Mutations at the interface of a nanobody and a bacterial VOC domain protein

The starting design is a nanobody that lies across one helix of its target, a VOC domain-containing protein from the Rhizobium/Agrobacterium group, and reaches into the neighbouring loops. Every structure and binding effect described here is predicted by computation, not measured. Residues are numbered sequentially along each chain, without an antibody numbering scheme.

Target sequence: MAFESILAGIAVADMQRARVWYSAFFDREPDRVPMATDMEWDFPGGSTVQVFKDEDRAGSSSATLVPDDLDAELARLAELGHQPKERSSGKFEVAIFEDMDGNRLVLAEPA

Starting nanobody: EVQLVESGGGVVQPGGSLRLSCVASRIDVSINIMAWYRQTPGNQRDWLATISSRGITAYADSVKGRFTVSRDNAKNTVYLQMNSLRPEDTALYYCRDETNNYWGQGTLVTVSS

Predicted starting complex, target first:
């Protein structure tokens, strides 16, 4: 079996509202908009975040993002006004953000 | 504590106009994503308009062409200009900081027929 990549899906209620939120969070426009109900950001290492319209599931998604430097990423996000909803420490340093629909974006870095 | 205080609601005839204001404290509207919603009794809050730090705007289809979101960074204030008002626009209008999910108290708009 050979899967060549993975996409993390995040369900949102409205694509125009979500595009504004995620373009600010990722500090760039989507890499692709394959259809009106789907927009995608690519990351190093072959991963993709796929934001898609599904009103019934909006707010129920979670994705873990592994930054190359969590402290630098938290500082960048703070400059854009984003504050984590939760922080935790242990074997991993974790910061959890919540989008406009309630989806969870988990930033994690091994201790 | 973050506070968002809406004002400018009132009673207006169909076809009329109103401008709503949202004054923010403890957040900077020049860097946060700000939005307007409305709510009728018994229903969920409906998204209407969003404005980003870079001035990118988005609108729900129901208000596109009639409503305009804007901001005044010097006053830390976001506006909703509402034109061509209809009875179905009658609702409690909320300002929201979408970046961090804070809500205002709402201001009532009544479009009398």
């Amino acid at each position: 079996m050979a899967f060549e990549s993975i996409l993390a899906g995040i369900a949102v209620a409205d694509m125009q509202r979500a595009r504004v939120w995620y373009s600010a969070f990722f500090d760039r426009e989507p890499d692709r908009v394959p259809m009106a109900t789907d927009m995608e950001w690519d990351f190093p290492g072959g991963s993709t975040v796929q934001v898609f319209k599904d009103e019934d599931r909006a707010g129920s998604s979670s994705a873990t993002l592994v930054p190359d430097d969590l402290d630098a990423e938290l500082a960048r996000l703070a400059e854009l006004g984003h504050q984590p909803k939760e922080r935790s420490s242990g074997k991993f340093e974790v910061a959890i953000f919540e989008d406009m629909d309630g989806n969870r974006l988990v930033l994690a870095e091994p201790a | 504590e973050v506070q968002l205080v809406e004002s400018g609601g009132g009673v207006v005839q169909p076809g009329g106009s109103l401008r709503l204001s949202c004054v923010a404290s403890r957040i900077d509207v020049s860097i946060n994503i700000m939005a307007w919603y409305r709510q009728t009794p018994g229903n969920q809050r409906d998204w209407l308009a969003t404005i980003s730090s870079r001035g990118i705007t988005a609108y729900a289809d129901s208000v596109k062409g009639r409503f305009t979101v804007s901001r005044d960074n010097a006053k830390n204030t976001v506006y909703l200009q509402m034109n061509s008002l209809r009875p179905e626009d009658t609702a409690l209008y909320y300002c929201r900081d979408e970046t961090n999910n804070y809500w205002g108290q709402g201001t009532l708009v009544t479009v009398s027929s």

The target helix carries Q16, R17, V20, W21 and A24. From the nanobody framework, Y37 hydrogen-bonds to R17, and W47 lies against R17 and nearby D14. In CDR2, T50 meets target V20, A58 meets Q16, and R54 forms a salt bridge with D27. CDR1 spans the helix and the target's L80 and G81, while CDR3 runs along the target loop G81 to Q83 and beside target D99 and M100. Each design below is made from the running best and compared with it.

The first design is N32->D/T99->I. N32 in CDR1 grazes target L80 and G81, and T99 in CDR3 rests against G81 and H82. The pair is predicted to bind worse. I99 keeps the threonine's contacts and D32 only brushes G81, while binder I33, R96 and E98 each lose some packing. An acid or a greasy side chain may be ill suited to this loop's polar backbone, but the two effects cannot be separated.

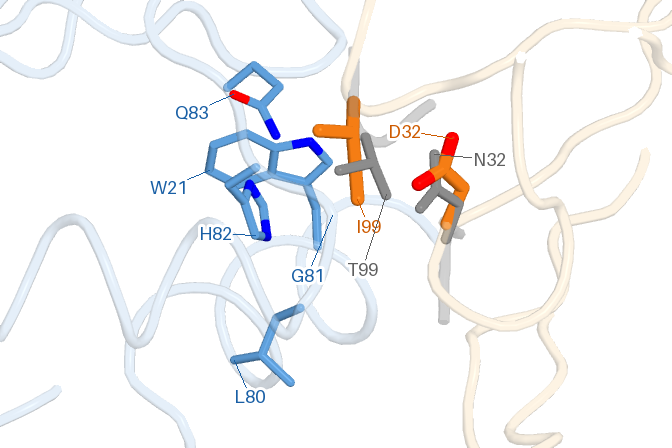
N32->D/T99->I near target L80, G81 and H82, with old side chains in gray, new ones in orange and target residues in blue. Dashes in these pictures mark polar contacts in a single prediction; only those that persist from model to model count as bonds in the text.

Next comes I33->V/T99->M, which changes the threonine again along with a CDR1 isoleucine lying on target V20, W21 and A24. By the model, this design is far less likely to bind. V33 scarcely reaches the helix, M99 meets W21 and H82, and binder E98 and N101 lose contacts. The long methionine may unsettle CDR3, although the shorter valine could also contribute.

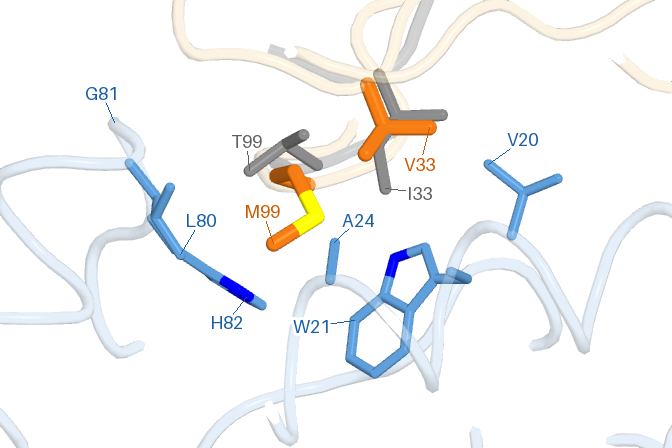
I33->V/T99->M among target V20, W21, A24 and H82.

N101->H replaces a CDR3 asparagine that hydrogen-bonds to the backbone of target D99. Predicted binding is worse. The histidine keeps that bond and adds contact with target E98, but binder N100 loses its bond to the G81 backbone, and binder R96 and E98 lose packing. The ring seems to be accommodated at its neighbours' expense.

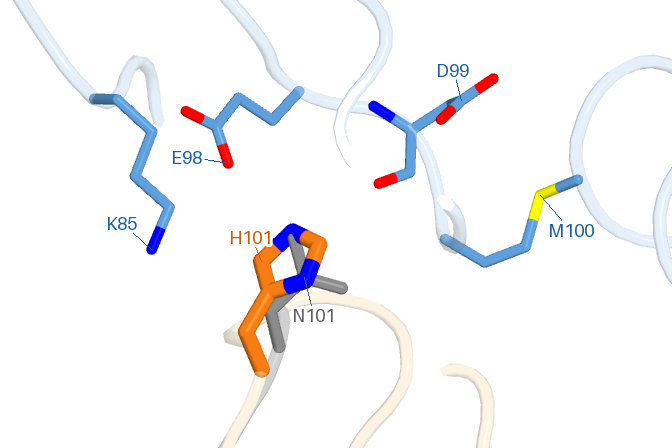
N101->H beside target E98 and D99.

Two CDR2 positions change in R54->L/A58->R: the arginine paired with target D27 and the alanine against Q16. The result is predicted to bind far worse, and the model cannot place it reliably. Leucine cannot form the salt bridge, and arginine needs much more room than alanine, so either could be responsible.

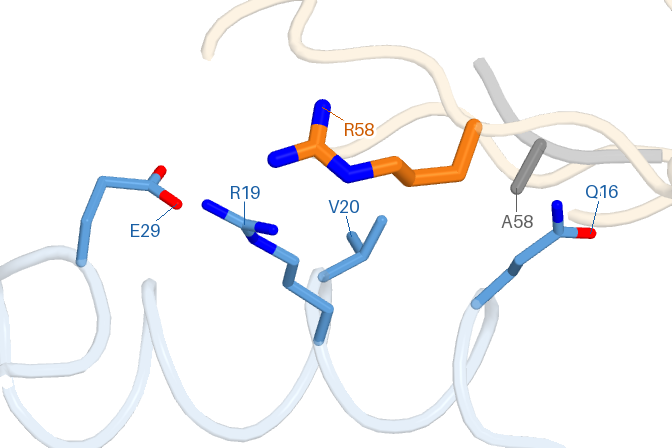
A58->R near target Q16, R19, V20 and E29.

T99->N/N101->H alters the CDR3 residues that meet target G81 and H82 and the D99 backbone. This design is predicted to bind better and becomes the running best. N99 hydrogen-bonds to H82 and the L80 backbone, while H101 lies against target K85 and E98 and bonds to the backbone of E98 and D99. Because the histidine alone was unfavourable, the asparagine's amide probably drives the gain, though the two may cooperate.

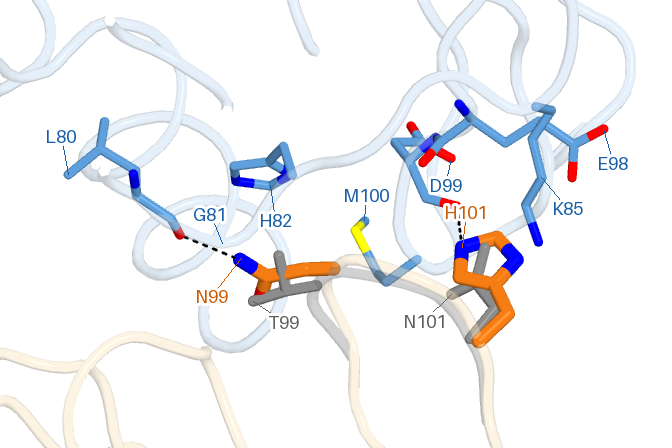
T99->N/N101->H with target L80, H82, K85, E98 and D99.

In CDR1, I31->S/I33->F replaces one isoleucine touching target L80 and G81 and another now touching W21 and A24. The model finds binding far less likely and offers no dependable arrangement. Serine gives up nonpolar surface and phenylalanine may crowd the helix, but neither is tested alone.

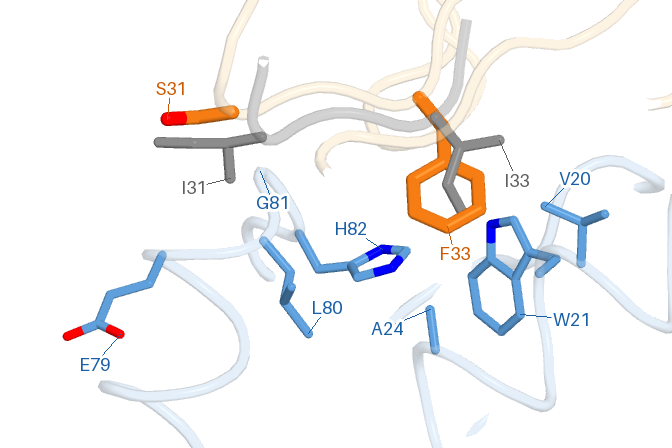
I31->S/I33->F near target W21, A24, L80 and G81.

A58->Y/R96->Y introduces tyrosines at the alanine beside target Q16 and at a CDR3 arginine, which bonds to the M100 backbone and sits near the like-charged R17. Predicted binding is far worse, with no trustworthy complex. Any relief of charge repulsion is apparently outweighed by the lost hydrogen bond, the added bulk, or both.

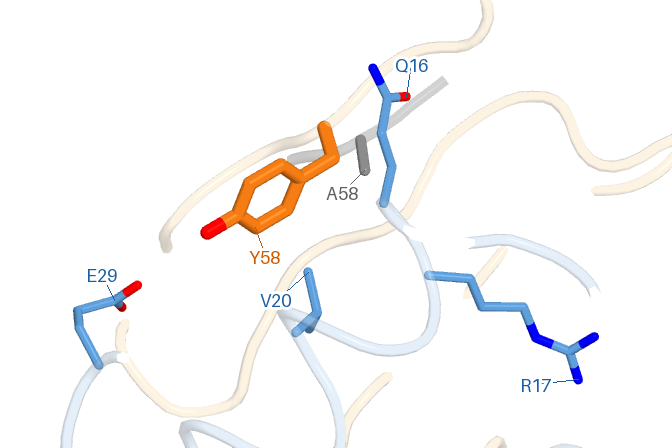
A58->Y near target Q16, R17 and V20.

S52->F changes a CDR2 serine that only skims target V20. The design is far less likely to bind, by the model. F52 meets V20, A24 and L80, but the nanobody shifts: I33 leaves W21 and A24 for G81, and I31 and N32 bond to target Q83. The ring appears to win its contacts by pushing CDR1 off its seat.

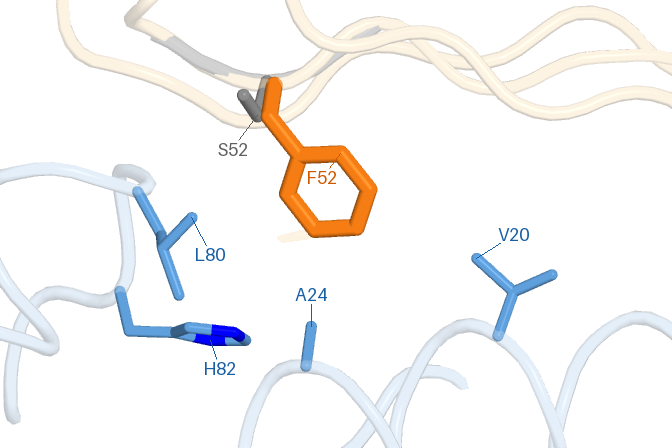
S52->F with target V20, A24 and L80, the old binder laid onto the new pose.

I33->Y/E98->Q involves the isoleucine on target W21 and A24 and a CDR3 glutamate that touches M100 and bonds through its own backbone to W21. This pair is predicted to bind far worse, and its position on the target is uncertain. Tyrosine may be too large for the site, while glutamine removes a negative charge close to target R17 and binder R96.

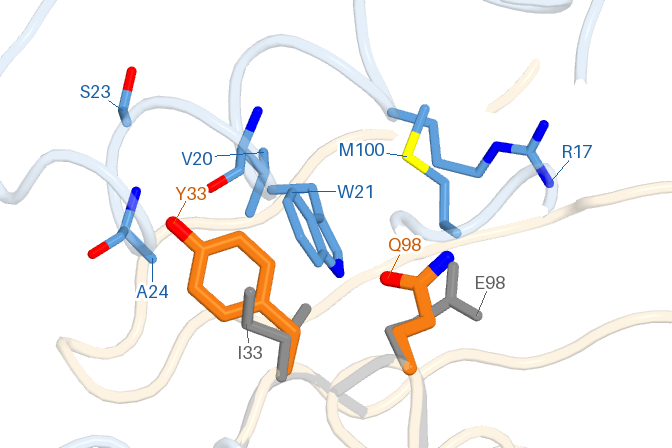
I33->Y/E98->Q near target R17, W21, A24 and M100, laid onto the earlier design's pose.

Further along CDR3 is N100->F/H101->S. N100 bonds to the backbone of target G81 and Q83 and, through its own backbone, to K85; H101 engages target K85, E98 and D99. The model rates binding as much less likely. F100 merely leans on Q83 and S101 hardly reaches K85, so the loss of hydrogen bonds at both positions is the likely cause.

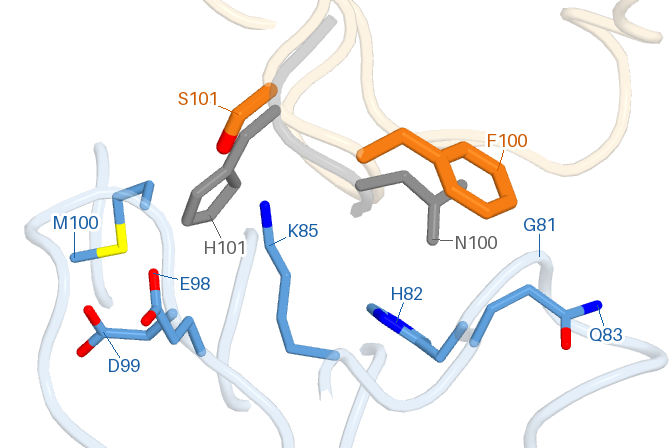
N100->F/H101->S with target G81, Q83, K85, E98 and D99.

I56->V shortens a CDR2 residue in marginal contact with target V20. Predicted binding is essentially unchanged, and the isoleucine stays. Valine is equally peripheral, which suggests that the missing carbon does little, although binder I31 loses touch with L80.

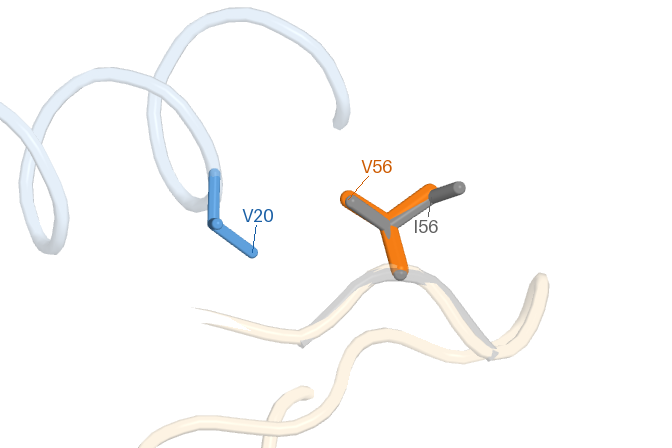
I56->V beside target V20.

I56->V/E98->R combines that mutation with a charge reversal at the glutamate that meets target W21 and M100. Binding is predicted to be far worse, and no reliable complex emerges. Since the valine alone was neutral, the arginine is the probable cause, plausibly because it adds a long, positive side chain near target R17.

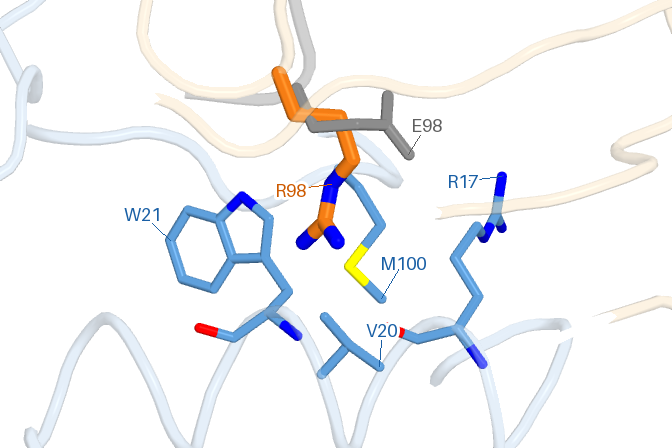
E98->R near target R17, W21 and M100, laid onto the earlier design's pose.

I31->P/I33->V returns to the CDR1 isoleucines on target L80 and G81 and on W21 and A24. By the model this design is more likely to bind, and it becomes the running best. P31 keeps both partners, V33 keeps W21, and binder R96 no longer sits close to R17. Proline may stiffen the loop, but neither mutation can be credited separately. Valine's acceptance here suggests that its earlier showing owed much to M99 or to the different background.

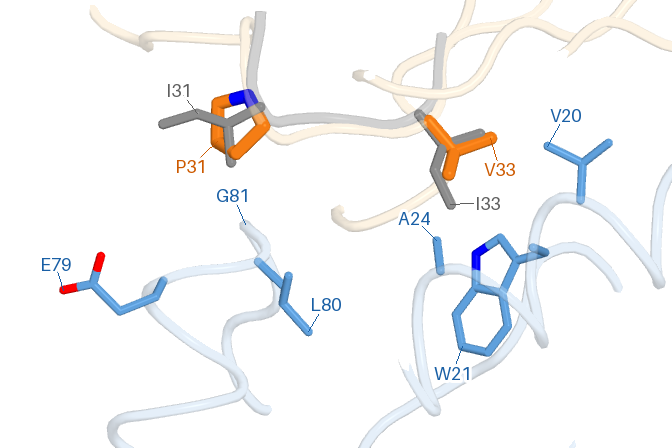
I31->P/I33->V with target W21, A24, L80 and G81.

R96->Y, now on its own, replaces the arginine bonded to the backbone of target M100. It is predicted to bind far worse. The tyrosine finds no lasting partner, and although H101 gains a bond to the target E98 backbone, it loses K85 and D99, and N100 loses K85 too. The arginine probably anchors this stretch of CDR3.

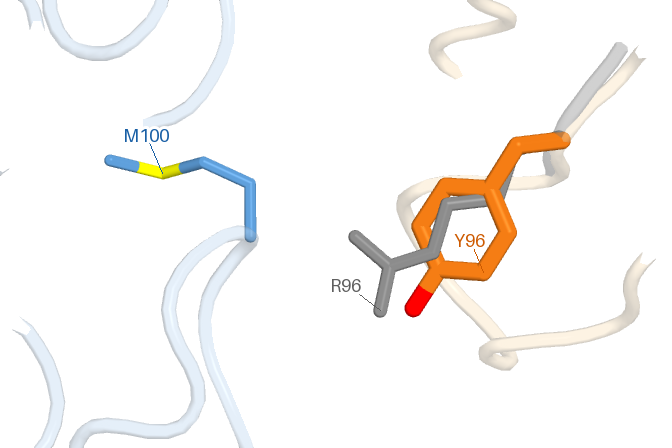
R96->Y beside target M100.

N99->I changes the asparagine that now lies against target G81 and H82 and bonds to the backbone of L80 and G81. The model makes binding far less likely. Isoleucine touches W21, G81 and H82, but its side chain cannot hydrogen-bond. Together with the earlier isoleucine and methionine designs, this suggests that the site rewards polar bonding over nonpolar contact.

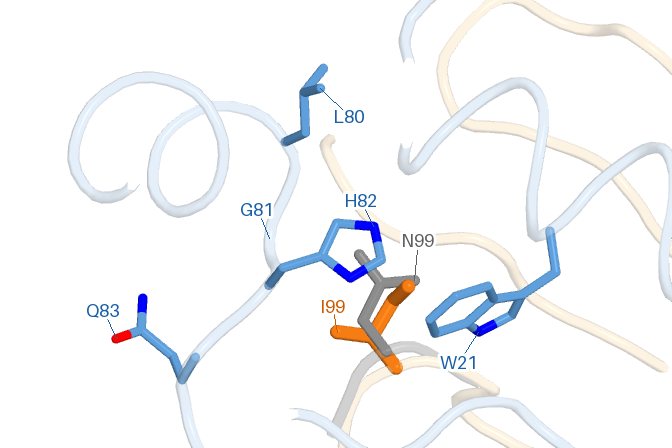
N99->I with target W21, L80, G81 and H82.

N32->R lengthens the CDR1 residue that grazes target L80 and G81. Predicted binding is better, and the mutation joins the running best. R32 lies against G81 and bonds to its backbone, taking over from P31 and N99 there, while N100 gains contact with Q83. G81 follows the end of a helix, where free carbonyls tend to welcome a positive hydrogen-bond donor, which would also fit the earlier result with aspartate.

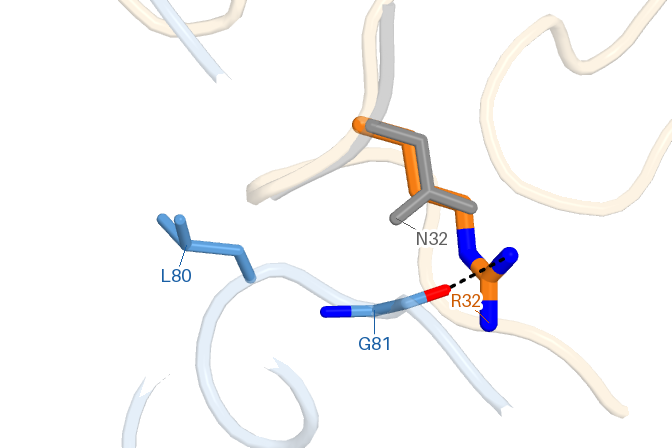
N32->R beside target L80 and G81.

A58->G/E98->Y alters the alanine on target Q16 and the glutamate at W21 and M100. The design is much less likely to bind, by the model, which cannot settle on a placement. Glycine removes a small contact and tyrosine swaps an acid for a bulky ring. Their shares are unknown, though every design replacing this glutamate has fared badly.

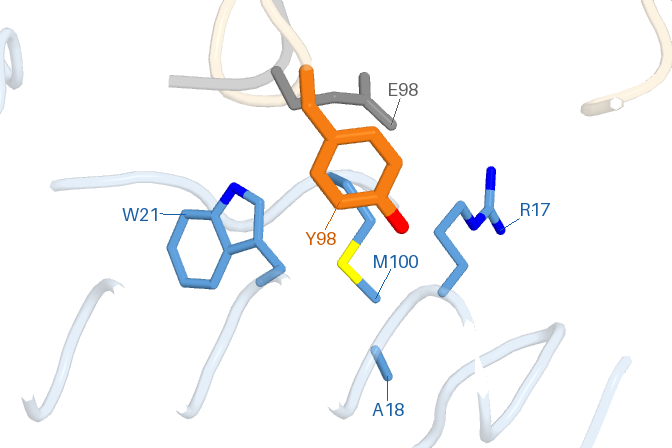
E98->Y near target R17, W21 and M100, laid onto the earlier design's pose.

S52->Q puts a longer polar side chain in place of the serine skimming target V20. It is predicted to bind worse. Q52 bonds to the V20 backbone and touches V20 and A24, but N99, while regaining G81, loses its bond to H82, and N100 loses packing against Q83. As with phenylalanine, extra size here seems to disturb contacts elsewhere.

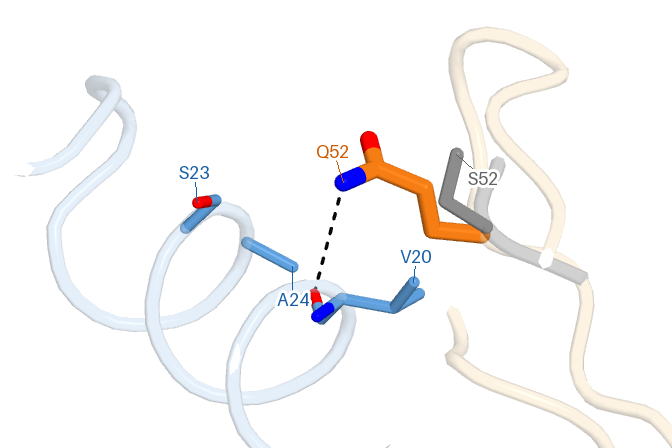
S52->Q with target V20, S23 and A24.

The best design overall therefore carries I31->P/N32->R/I33->V/T99->N/N101->H. It is predicted to bind far better than the start, and the model is confident of its interface.

Final nanobody: EVQLVESGGGVVQPGGSLRLSCVASRIDVSPRVMAWYRQTPGNQRDWLATISSRGITAYADSVKGRFTVSRDNAKNTVYLQMNSLRPEDTALYYCRDENNHYWGQGTLVTVSS

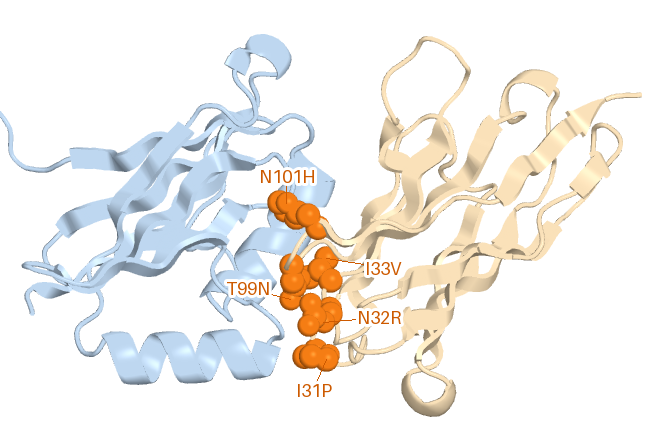
The final complex, with the target in pale blue, the binder in pale orange and side chains that differ from the start as orange spheres.

On this target, the predictions favor a binder that hydrogen-bonds to exposed backbone. The target stretch from L80 to Q83 is best served by arginine at binder position 32 and asparagines at 99 and 100, with a compact proline at 31 against L80. At target E98 to M100, the predictions favor arginine at binder 96 and glutamate at binder 98, whose backbone also bonds to W21. Histidine at 101 is favored only in the company of N99.

Against the target helix, the preference is for modest side chains: serine at binder 52, valine or isoleucine at 33 and 56, and alanine at 58, though the evidence for 33 and 58 comes only from paired mutations. Binder Y37, W47, T50 and R54 hold their contacts with R17, D14, V20 and D27 in the final design, but none is tested alone. The changes to avoid are added bulk at 52 and probably at 33 and 58, nonpolar residues at 99, and loss of the charged residues at 96 and 98. New contacts alone are a poor guide, since several mutations make them while displacing others and lowering predicted binding.